# Fitting a helical minibinder to a charged enzyme surface

This site poses a problem of mixed chemistry: arginines, lysine and acidic residues surround exposed isoleucines, so a binder has to accommodate charged and oily groups side by side. The target was an adenylyltransferase/cytidyltransferase family protein from Hyphomicrobiales.

Target sequence: MITGCIHGRFQPFHNGHFEYMKEAFRRSDNLIIGLTQYEPEIFDPESPEHRMRAQDNPFSYWERSQIIMAAVADADIPLAKISIVPFPIHAPEKIKYFVGADCIMFTTIYERWNIDKIRRLKRCGFEVSVLWRRRRKQYEGKLVRNAIREHDASIRGLVPRGVYSKIAEVRPDLF

The binder was a 69-residue miniprotein that met it with two helices.

Starting sequence: MTDEEIDAEDARISAENRQLRRRIRALEAAGDSPANRAEIARLQAQIERNNERLDVYMEILDDRLFAGQ

Backbone model:
């Protein structure tokens, strides 16, 4: 039995995260989805500064959990195979309290700080598997957030259909 | 070595470390003894050697991905 783990901010979950989740699940029997920055004052010193601002983190842990569960449904993944947990990447020694020691951490590399994160995880005793290395992201959370703010129909091409509906449900104030 | 060959070697070493850590946890669950502490120390040293090898591969891939940027 292979338990995989992915992690991220998911602010909000978008098509890039969908690709990441689906590939990680393809390699797993069960998948843990770890949410970083799950409290407003959490700081990851190895993350780019723009990821730490309140305007870049508009969705609470609960809201992101609901949106991710909609993404799981969009992928036709059985809910019984998914766990959503806090992921204290800012204090990697604490990660073991939320995930099993034998899980495989699936990651992606787009920027140099991703490599530093992998080193931190490996030093804490986690096996890390890199799904891909790419120089450019096709999807980013800020593009989704901008599309929501501008009421731009293009958001329908940035997130899965069930995710779009769930965002509107949990945050109708943004629409 | 190609990036694909490096990835395969990284995966092999990482899988070895996973098995070494499982053995450490089994020894920890079996109880504290001088023999168990000695075996745990040997396994931890092997993991550290493996981590040094993994760090080299990460540096190679880092250089290849971000060189000239």
């Amino acid at each position: 039995m292979i338990t995989g783990c992915i992690h991220g901010r998911f602010q909000p979950f978008h098509n890039g995260h969908f690709e990441y989740m689906k590939e990680a699940f393809r390699r797993s029997d069960n998948l843990i989805i770890g949410l970083t920055q799950y409290e407003p004052e959490i700081f990851d010193p190895e993350s780019p500064e723009h990821r730490m601002r309140a305007q870049d983190n508009p969705f609470s842990y609960w809201e992101r959990s609901q949106i991710i569960m909609a993404a799981v449904a969009d992928a036709d993944i059985p809910l019984a195979k998914i766990s959503i947990v806090p992921f204290p990447i800012h204090a990697p020694e604490k990660i073991k309290y939320f995930v099993g020691a034998d899980c495989i951490m699936f990651t992606t590399i787009y920027e140099r700080w991703n490599i530093d994160k992998i080193r931190r995880l490996k030093r804490c005793g986690f096996e890390v598997s890199v799904l891909w290395r790419r120089r450019r992201k096709q999807y980013e959370g800020k593009l989704v957030r901008n599309a929501i703010r501008e009421h731009d129909a293009s958001i329908r091409g940035l997130v899965p259909r069930g995710v779009y509906s769930k965002i509107a449900e949990v945050r109708p104030d943004l629409f | 070595m190609t990036d694909e060959e490096i990835d395969a070697e990284d995966a092999r070493i990482s899988a070895e470390n996973r098995q070494l850590r499982r053995r450490i946890r089994a020894l920890e669950a079996a109880g504290d003894s001088p023999a168990n502490r000695a075996e745990i120390a040997r396994l931890q040293a092997q993991i550290e050697r493996n981590n040094e090898r993994l760090d080299v591969y990460m540096e190679i891939l880092d250089d290849r991905l971000f060189a000239g940027q």

Each variant was built on the best design so far, called the reference, and compared with it. All structures and effects came from computational predictions, not measurements.

## D7G

Introducing D7G into the binder lowered its predicted affinity. Asp7, in the first helix, had formed a salt bridge with the target's Arg133, and with glycine the binder could not be placed reliably. Losing the charge or making the helix more flexible could each have been responsible.

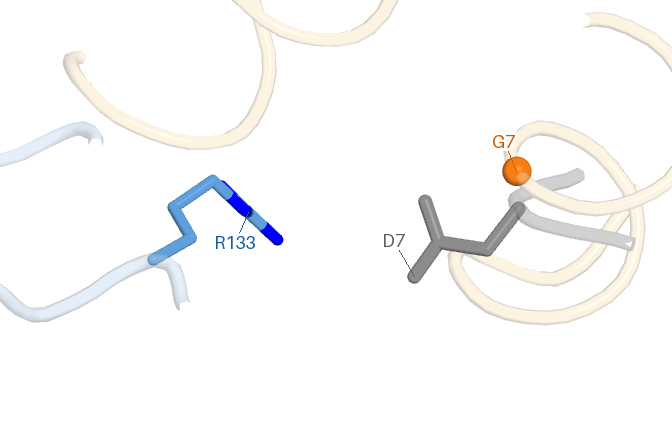
D7G beside target Arg133, with the old side chain in gray, the new residue in orange and the target in blue. These views use one predicted model apiece and draw its polar contacts as dashes; the description keeps to bonds found in a majority of the models.

## D62G

Swapped into the reference, D62G greatly boosted predicted binding and was carried forward. Asp62, in the second helix, had paired with target Arg112 while lying against Ile115. Glycine only grazed them, but binder Asp63 took over the salt bridge and Leu65 settled against target Arg133. Removing a carboxylate from an oily surface probably allowed a better fit.

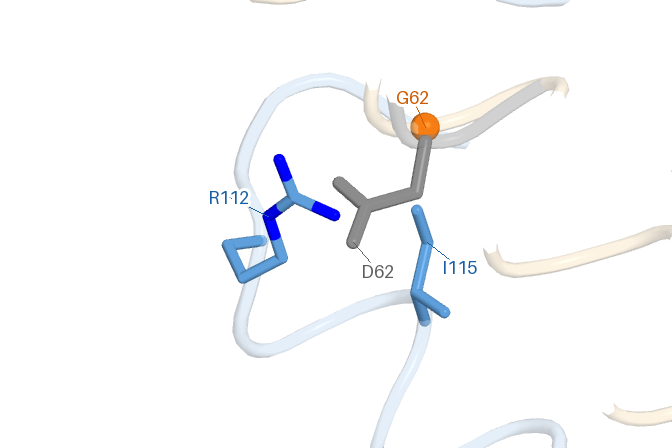
D62G with target Arg112 and Ile115.

## R21Y and N51S

Engineered in together, R21Y and N51S loosened modelled binding. Binder Arg21 had hydrogen-bonded to the target backbone at Lys122 and Gly125; tyrosine bonded at Arg123 instead and rested on Cys124 and Gly125. On the second helix, Ser51 leaned on target Arg123, which asparagine had only brushed, and Glu59 lost its salt bridge to target Arg119. Either substitution could have caused the decline.

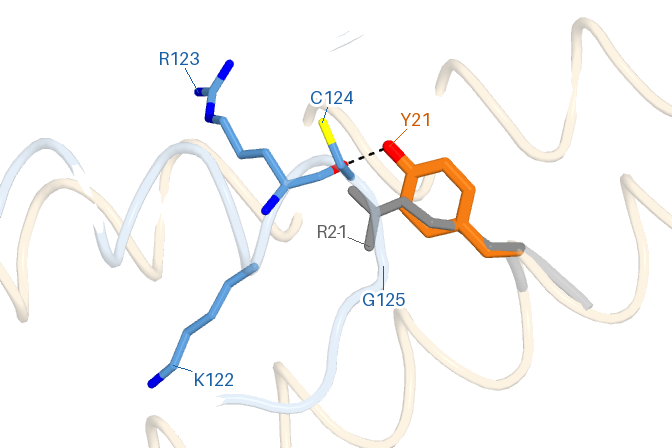
R21Y near target Lys122, Arg123, Cys124 and Gly125, with the old binder overlaid on the new pose.

## E48D and L65M

Introducing E48D and L65M kept predicted affinity about the same, so neither was retained. In the second helix, the shorter Asp48 gave up a salt bridge to target Arg123. Met65 kept leucine's contacts and also reached target Ile109 and Arg134. A loss and a gain may have cancelled, or both may have mattered little.

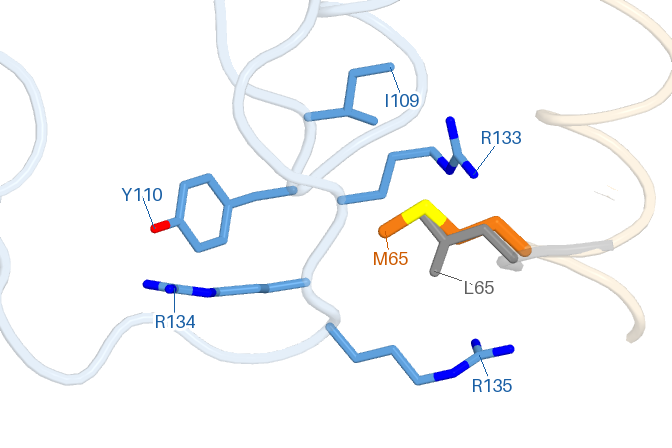
L65M among target Ile109, Tyr110 and Arg133 through Arg135.

## D55E and D63L

The D55E and D63L pair impaired computed binding. Lengthening binder residue 55 moved its salt bridge from target Arg123 to Arg119, while Leu63 abandoned Arg112 and found no lasting partner. Leaving that arginine without its countercharge was a plausible cost, though neither substitution was tried alone.

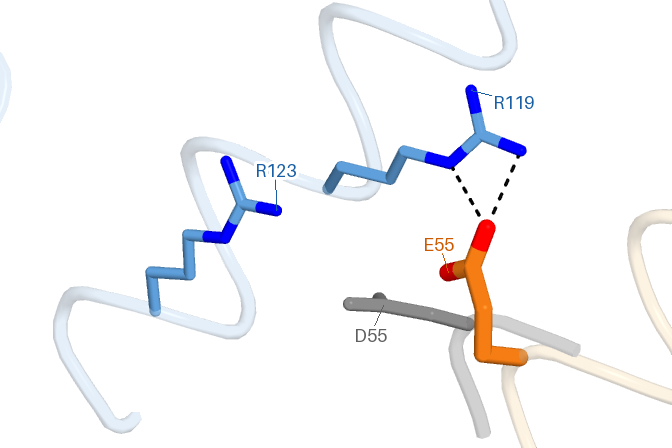
D55E with target Arg119 and Arg123.

## S14L and R22G

Built into the first helix, S14L and R22G loosened predicted binding. Leu14 lay against target Lys122, whereas serine had touched Glu127, and Gly22 lost arginine's salt bridge to target Asp102. Binder Arg18 and Arg25 also let go of Glu127 and Asp102, respectively. New contacts with target Arg123 apparently could not compensate for deserting these acids.

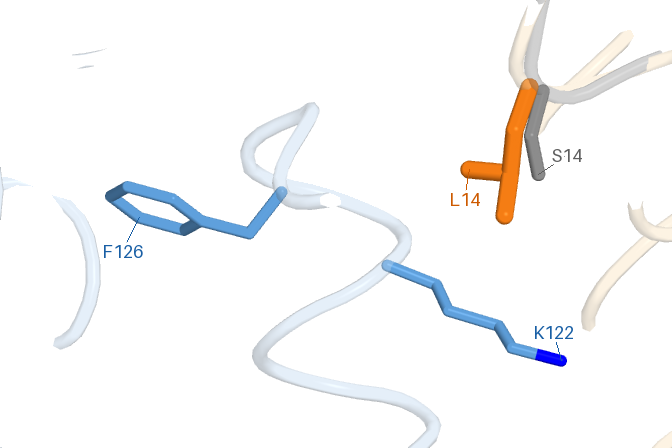
S14L near target Lys122 and Phe126, with the old binder overlaid on the new pose.

## R21N and D55R

Introducing R21N and D55R sharply lowered predicted affinity, and no dependable bound arrangement emerged. Binder Arg21 had reached the target backbone, and Asp55 had paired with target Arg123. Asparagine may have been too short, and Arg55 may have been repelled by the target's basic helix, but the effects could not be separated.

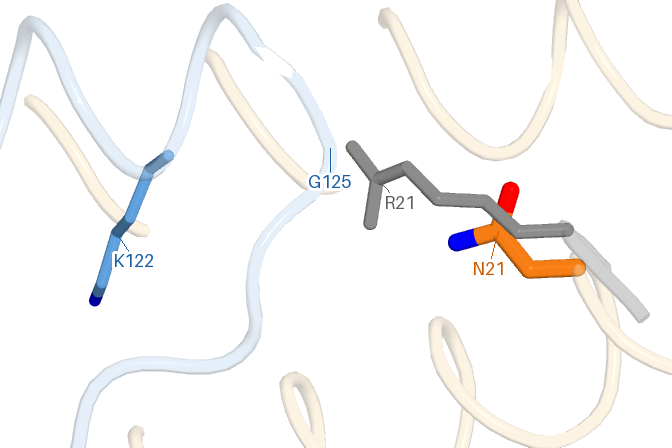
R21N with target Lys122 and Gly125.

## L61D

Swapped into the second helix, L61D severely impaired modelled binding. Leu61 had rested against target Arg133, and the aspartate variant had no trustworthy placement. An acid beside an arginine can look attractive, but arginine also has a hydrocarbon stem, and this spot probably called for nonpolar packing.

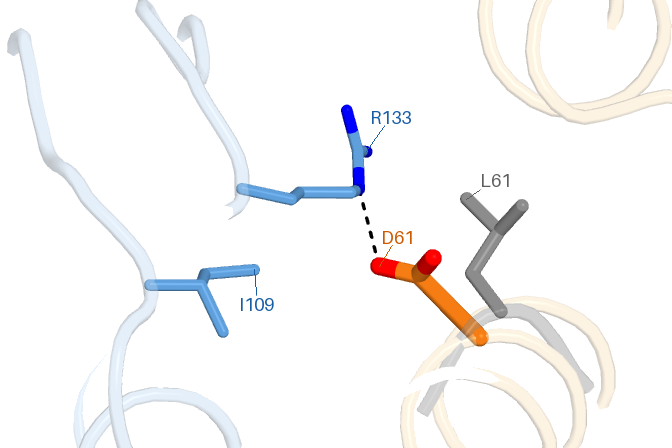
L61D with target Ile109 and Arg133.

## S14K

Engineered into the reference, S14K tightened predicted binding and joined D62G. Lys14 preserved serine's contact with target Glu127 and added a hydrogen bond to the backbone of Val128, in the same strand. Lysine's long reach seemed to outweigh the loss of a bond between binder Arg21 and target Gly125.

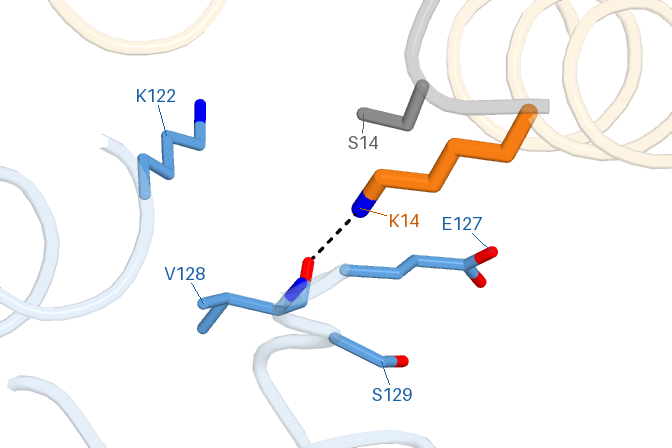
S14K with target Lys122, Glu127, Val128 and Ser129.

## M58L and L65Q

Introducing M58L and L65Q raised predicted affinity, and both were kept. Leu58 covered target Ile115 and Ile118 as methionine had. Gln65 exchanged leucine's contacts along target Arg133 to Arg135 for hydrogen bonds to the backbone of Ile109 and Arg134, a natural role for an amide facing loops. Binder Phe66 gained packing against target Ile109, as did Arg18 against Glu127, while Asp63 lost its salt bridge. The credit could belong to either substitution or both.

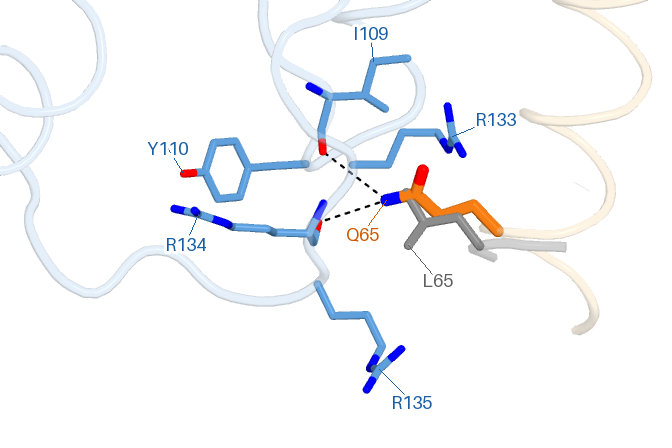
L65Q among target Ile109, Tyr110 and Arg133 through Arg135.

## R18Y and Q65V

Together, R18Y and Q65V badly impaired computed binding, and the binder sat differently. Tyr18 had no stable partner, whereas arginine had formed a salt bridge with target Glu127. Val65, whose side chain cannot make glutamine's hydrogen bonds, ended up against target Ile118. Removing a polar anchor from each helix may have caused the shift.

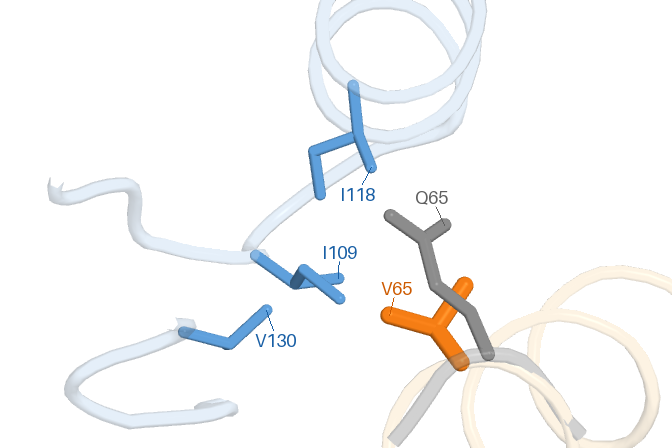
Q65V with target Ile109, Ile118 and Val130, the old binder overlaid on the new pose.

## K14G

Built into the reference, K14G greatly loosened predicted binding. Glycine lost the hydrogen bond to target Val128 and scarcely reached Glu127. Target Lys122 traded binder Asp55 for Asp10, and binder Arg21 returned to target Gly125. The result supported a real role for the lysine side chain, although glycine may also have weakened the helix.

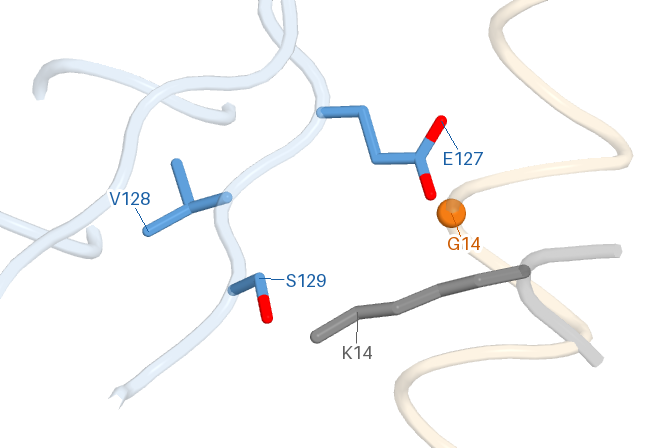
K14G with target Glu127, Val128 and Ser129.

## L58K

Introducing L58K steeply lowered expected affinity. Leucine had covered target Ile115 and Ile118; lysine instead met the Tyr110 backbone and Glu111, with the binder repositioned. The isoleucines offered nothing to stabilize a buried charge, which likely explained the move.

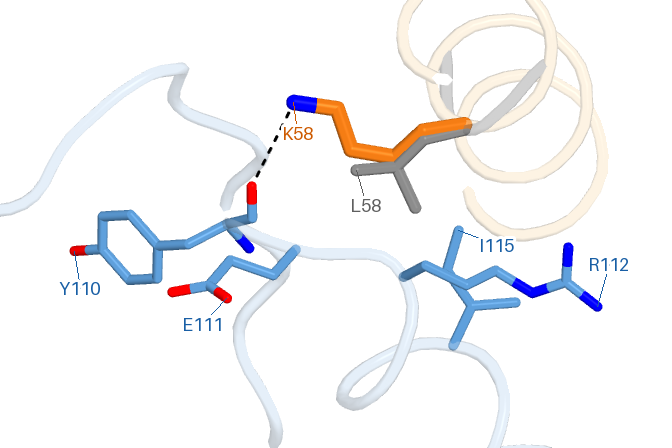
L58K with target Tyr110, Glu111, Arg112 and Ile115, the old binder overlaid on the new pose.

## A15R

Swapped into the first helix, A15R did not appreciably alter predicted binding and was not adopted. Neither alanine nor arginine made a lasting target contact. Even next to binder Lys14, extra positive charge seemed to offer little without a partner.

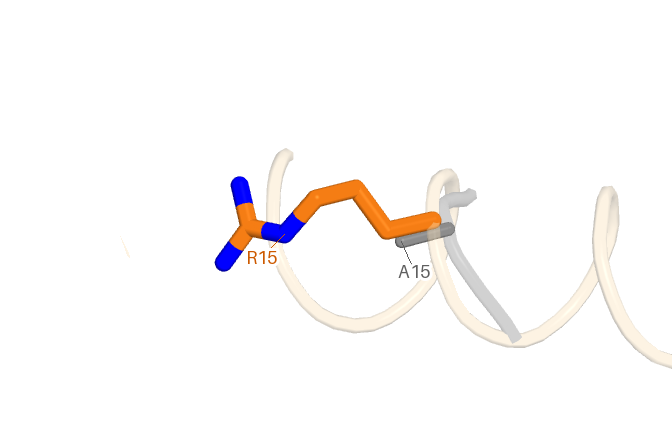
A15R, with no target residue near enough to draw.

## D7E

The D7E substitution roughly preserved modelled binding, and the reference kept Asp7. Glutamate only skimmed target Arg133, where aspartate had formed a salt bridge. That bridge therefore looked dispensable, suggesting that D7G had suffered from lost charge or helix stability.

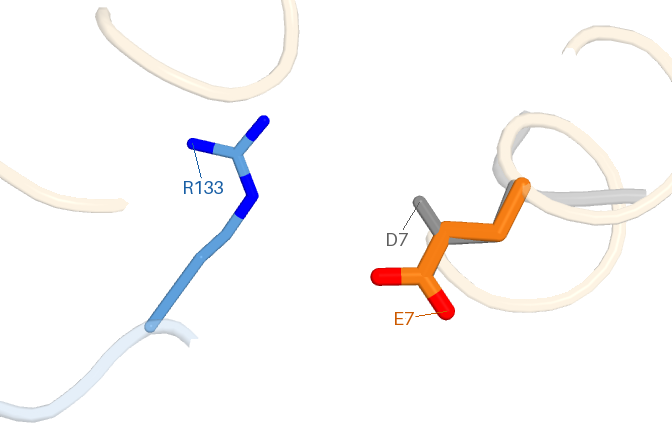
D7E beside target Arg133.

## F66Y

Engineered into the end of the second helix, F66Y loosened predicted binding. Phe66 had nestled against target Ile109 through Arg112 and Ile115. Tyrosine left Arg112 and Ile115 and hydrogen-bonded to the backbone of Ile109 and Arg134, while binder Gln65 lost its own bond to Arg134. The hydroxyl may have competed with that glutamine, and new contacts from binder Asp63 and Gln69 did not make up the difference.

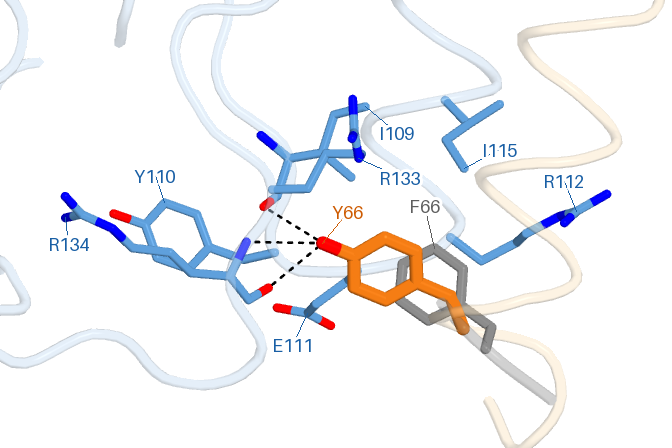
F66Y with target Ile109 through Arg112, Ile115, Arg133 and Arg134.

## The final design and what this target wants

The best design combined S14K, M58L, D62G and L65Q, and was predicted to bind far better than the starting one, with a confidently modelled interface.

Final sequence: MTDEEIDAEDARIKAENRQLRRRIRALEAAGDSPANRAEIARLQAQIERNNERLDVYLEILGDRQFAGQ

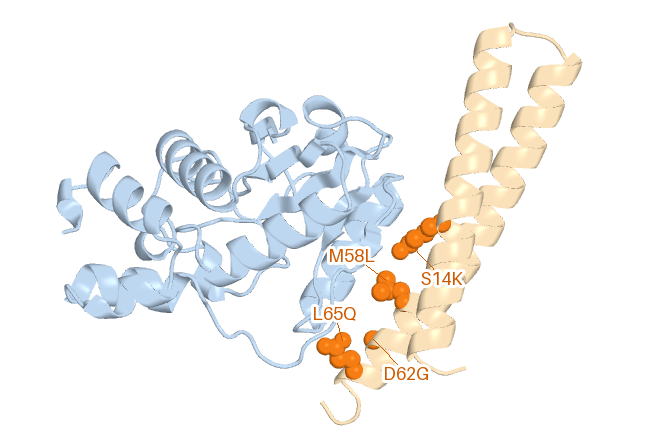
The final complex, with the target in pale blue, the binder in pale orange and the changed side chains as orange spheres.

The predictions favored a nonpolar core on the binder's second helix: leucine or methionine at 58 over target Ile115 and Ile118, leucine at 61 against Arg133, and phenylalanine at 66 along the loop beginning at Ile109. Position 62 did much better as glycine than as aspartate. Glutamine at 65 supplied hydrogen bonds to the target backbone, though its benefit was seen only alongside M58L.

Around that core, they favored charges with specific partners. On the first helix, Lys14 reached the target's Val128 backbone, while Arg18 and Arg25 paired with target Glu127 and Asp102. Binder Asp55 and Glu59 met target Lys122 and Arg119, and either acid served at position 7.

The clearest things to avoid were lysine at 58, aspartate at 61, glycine at 7 or 14, and an added hydroxyl at 66. Replacing the binder's arginines at 18, 21 or 22, or its acids at 55 or 63, also looked unfavorable, but that evidence came only from paired substitutions.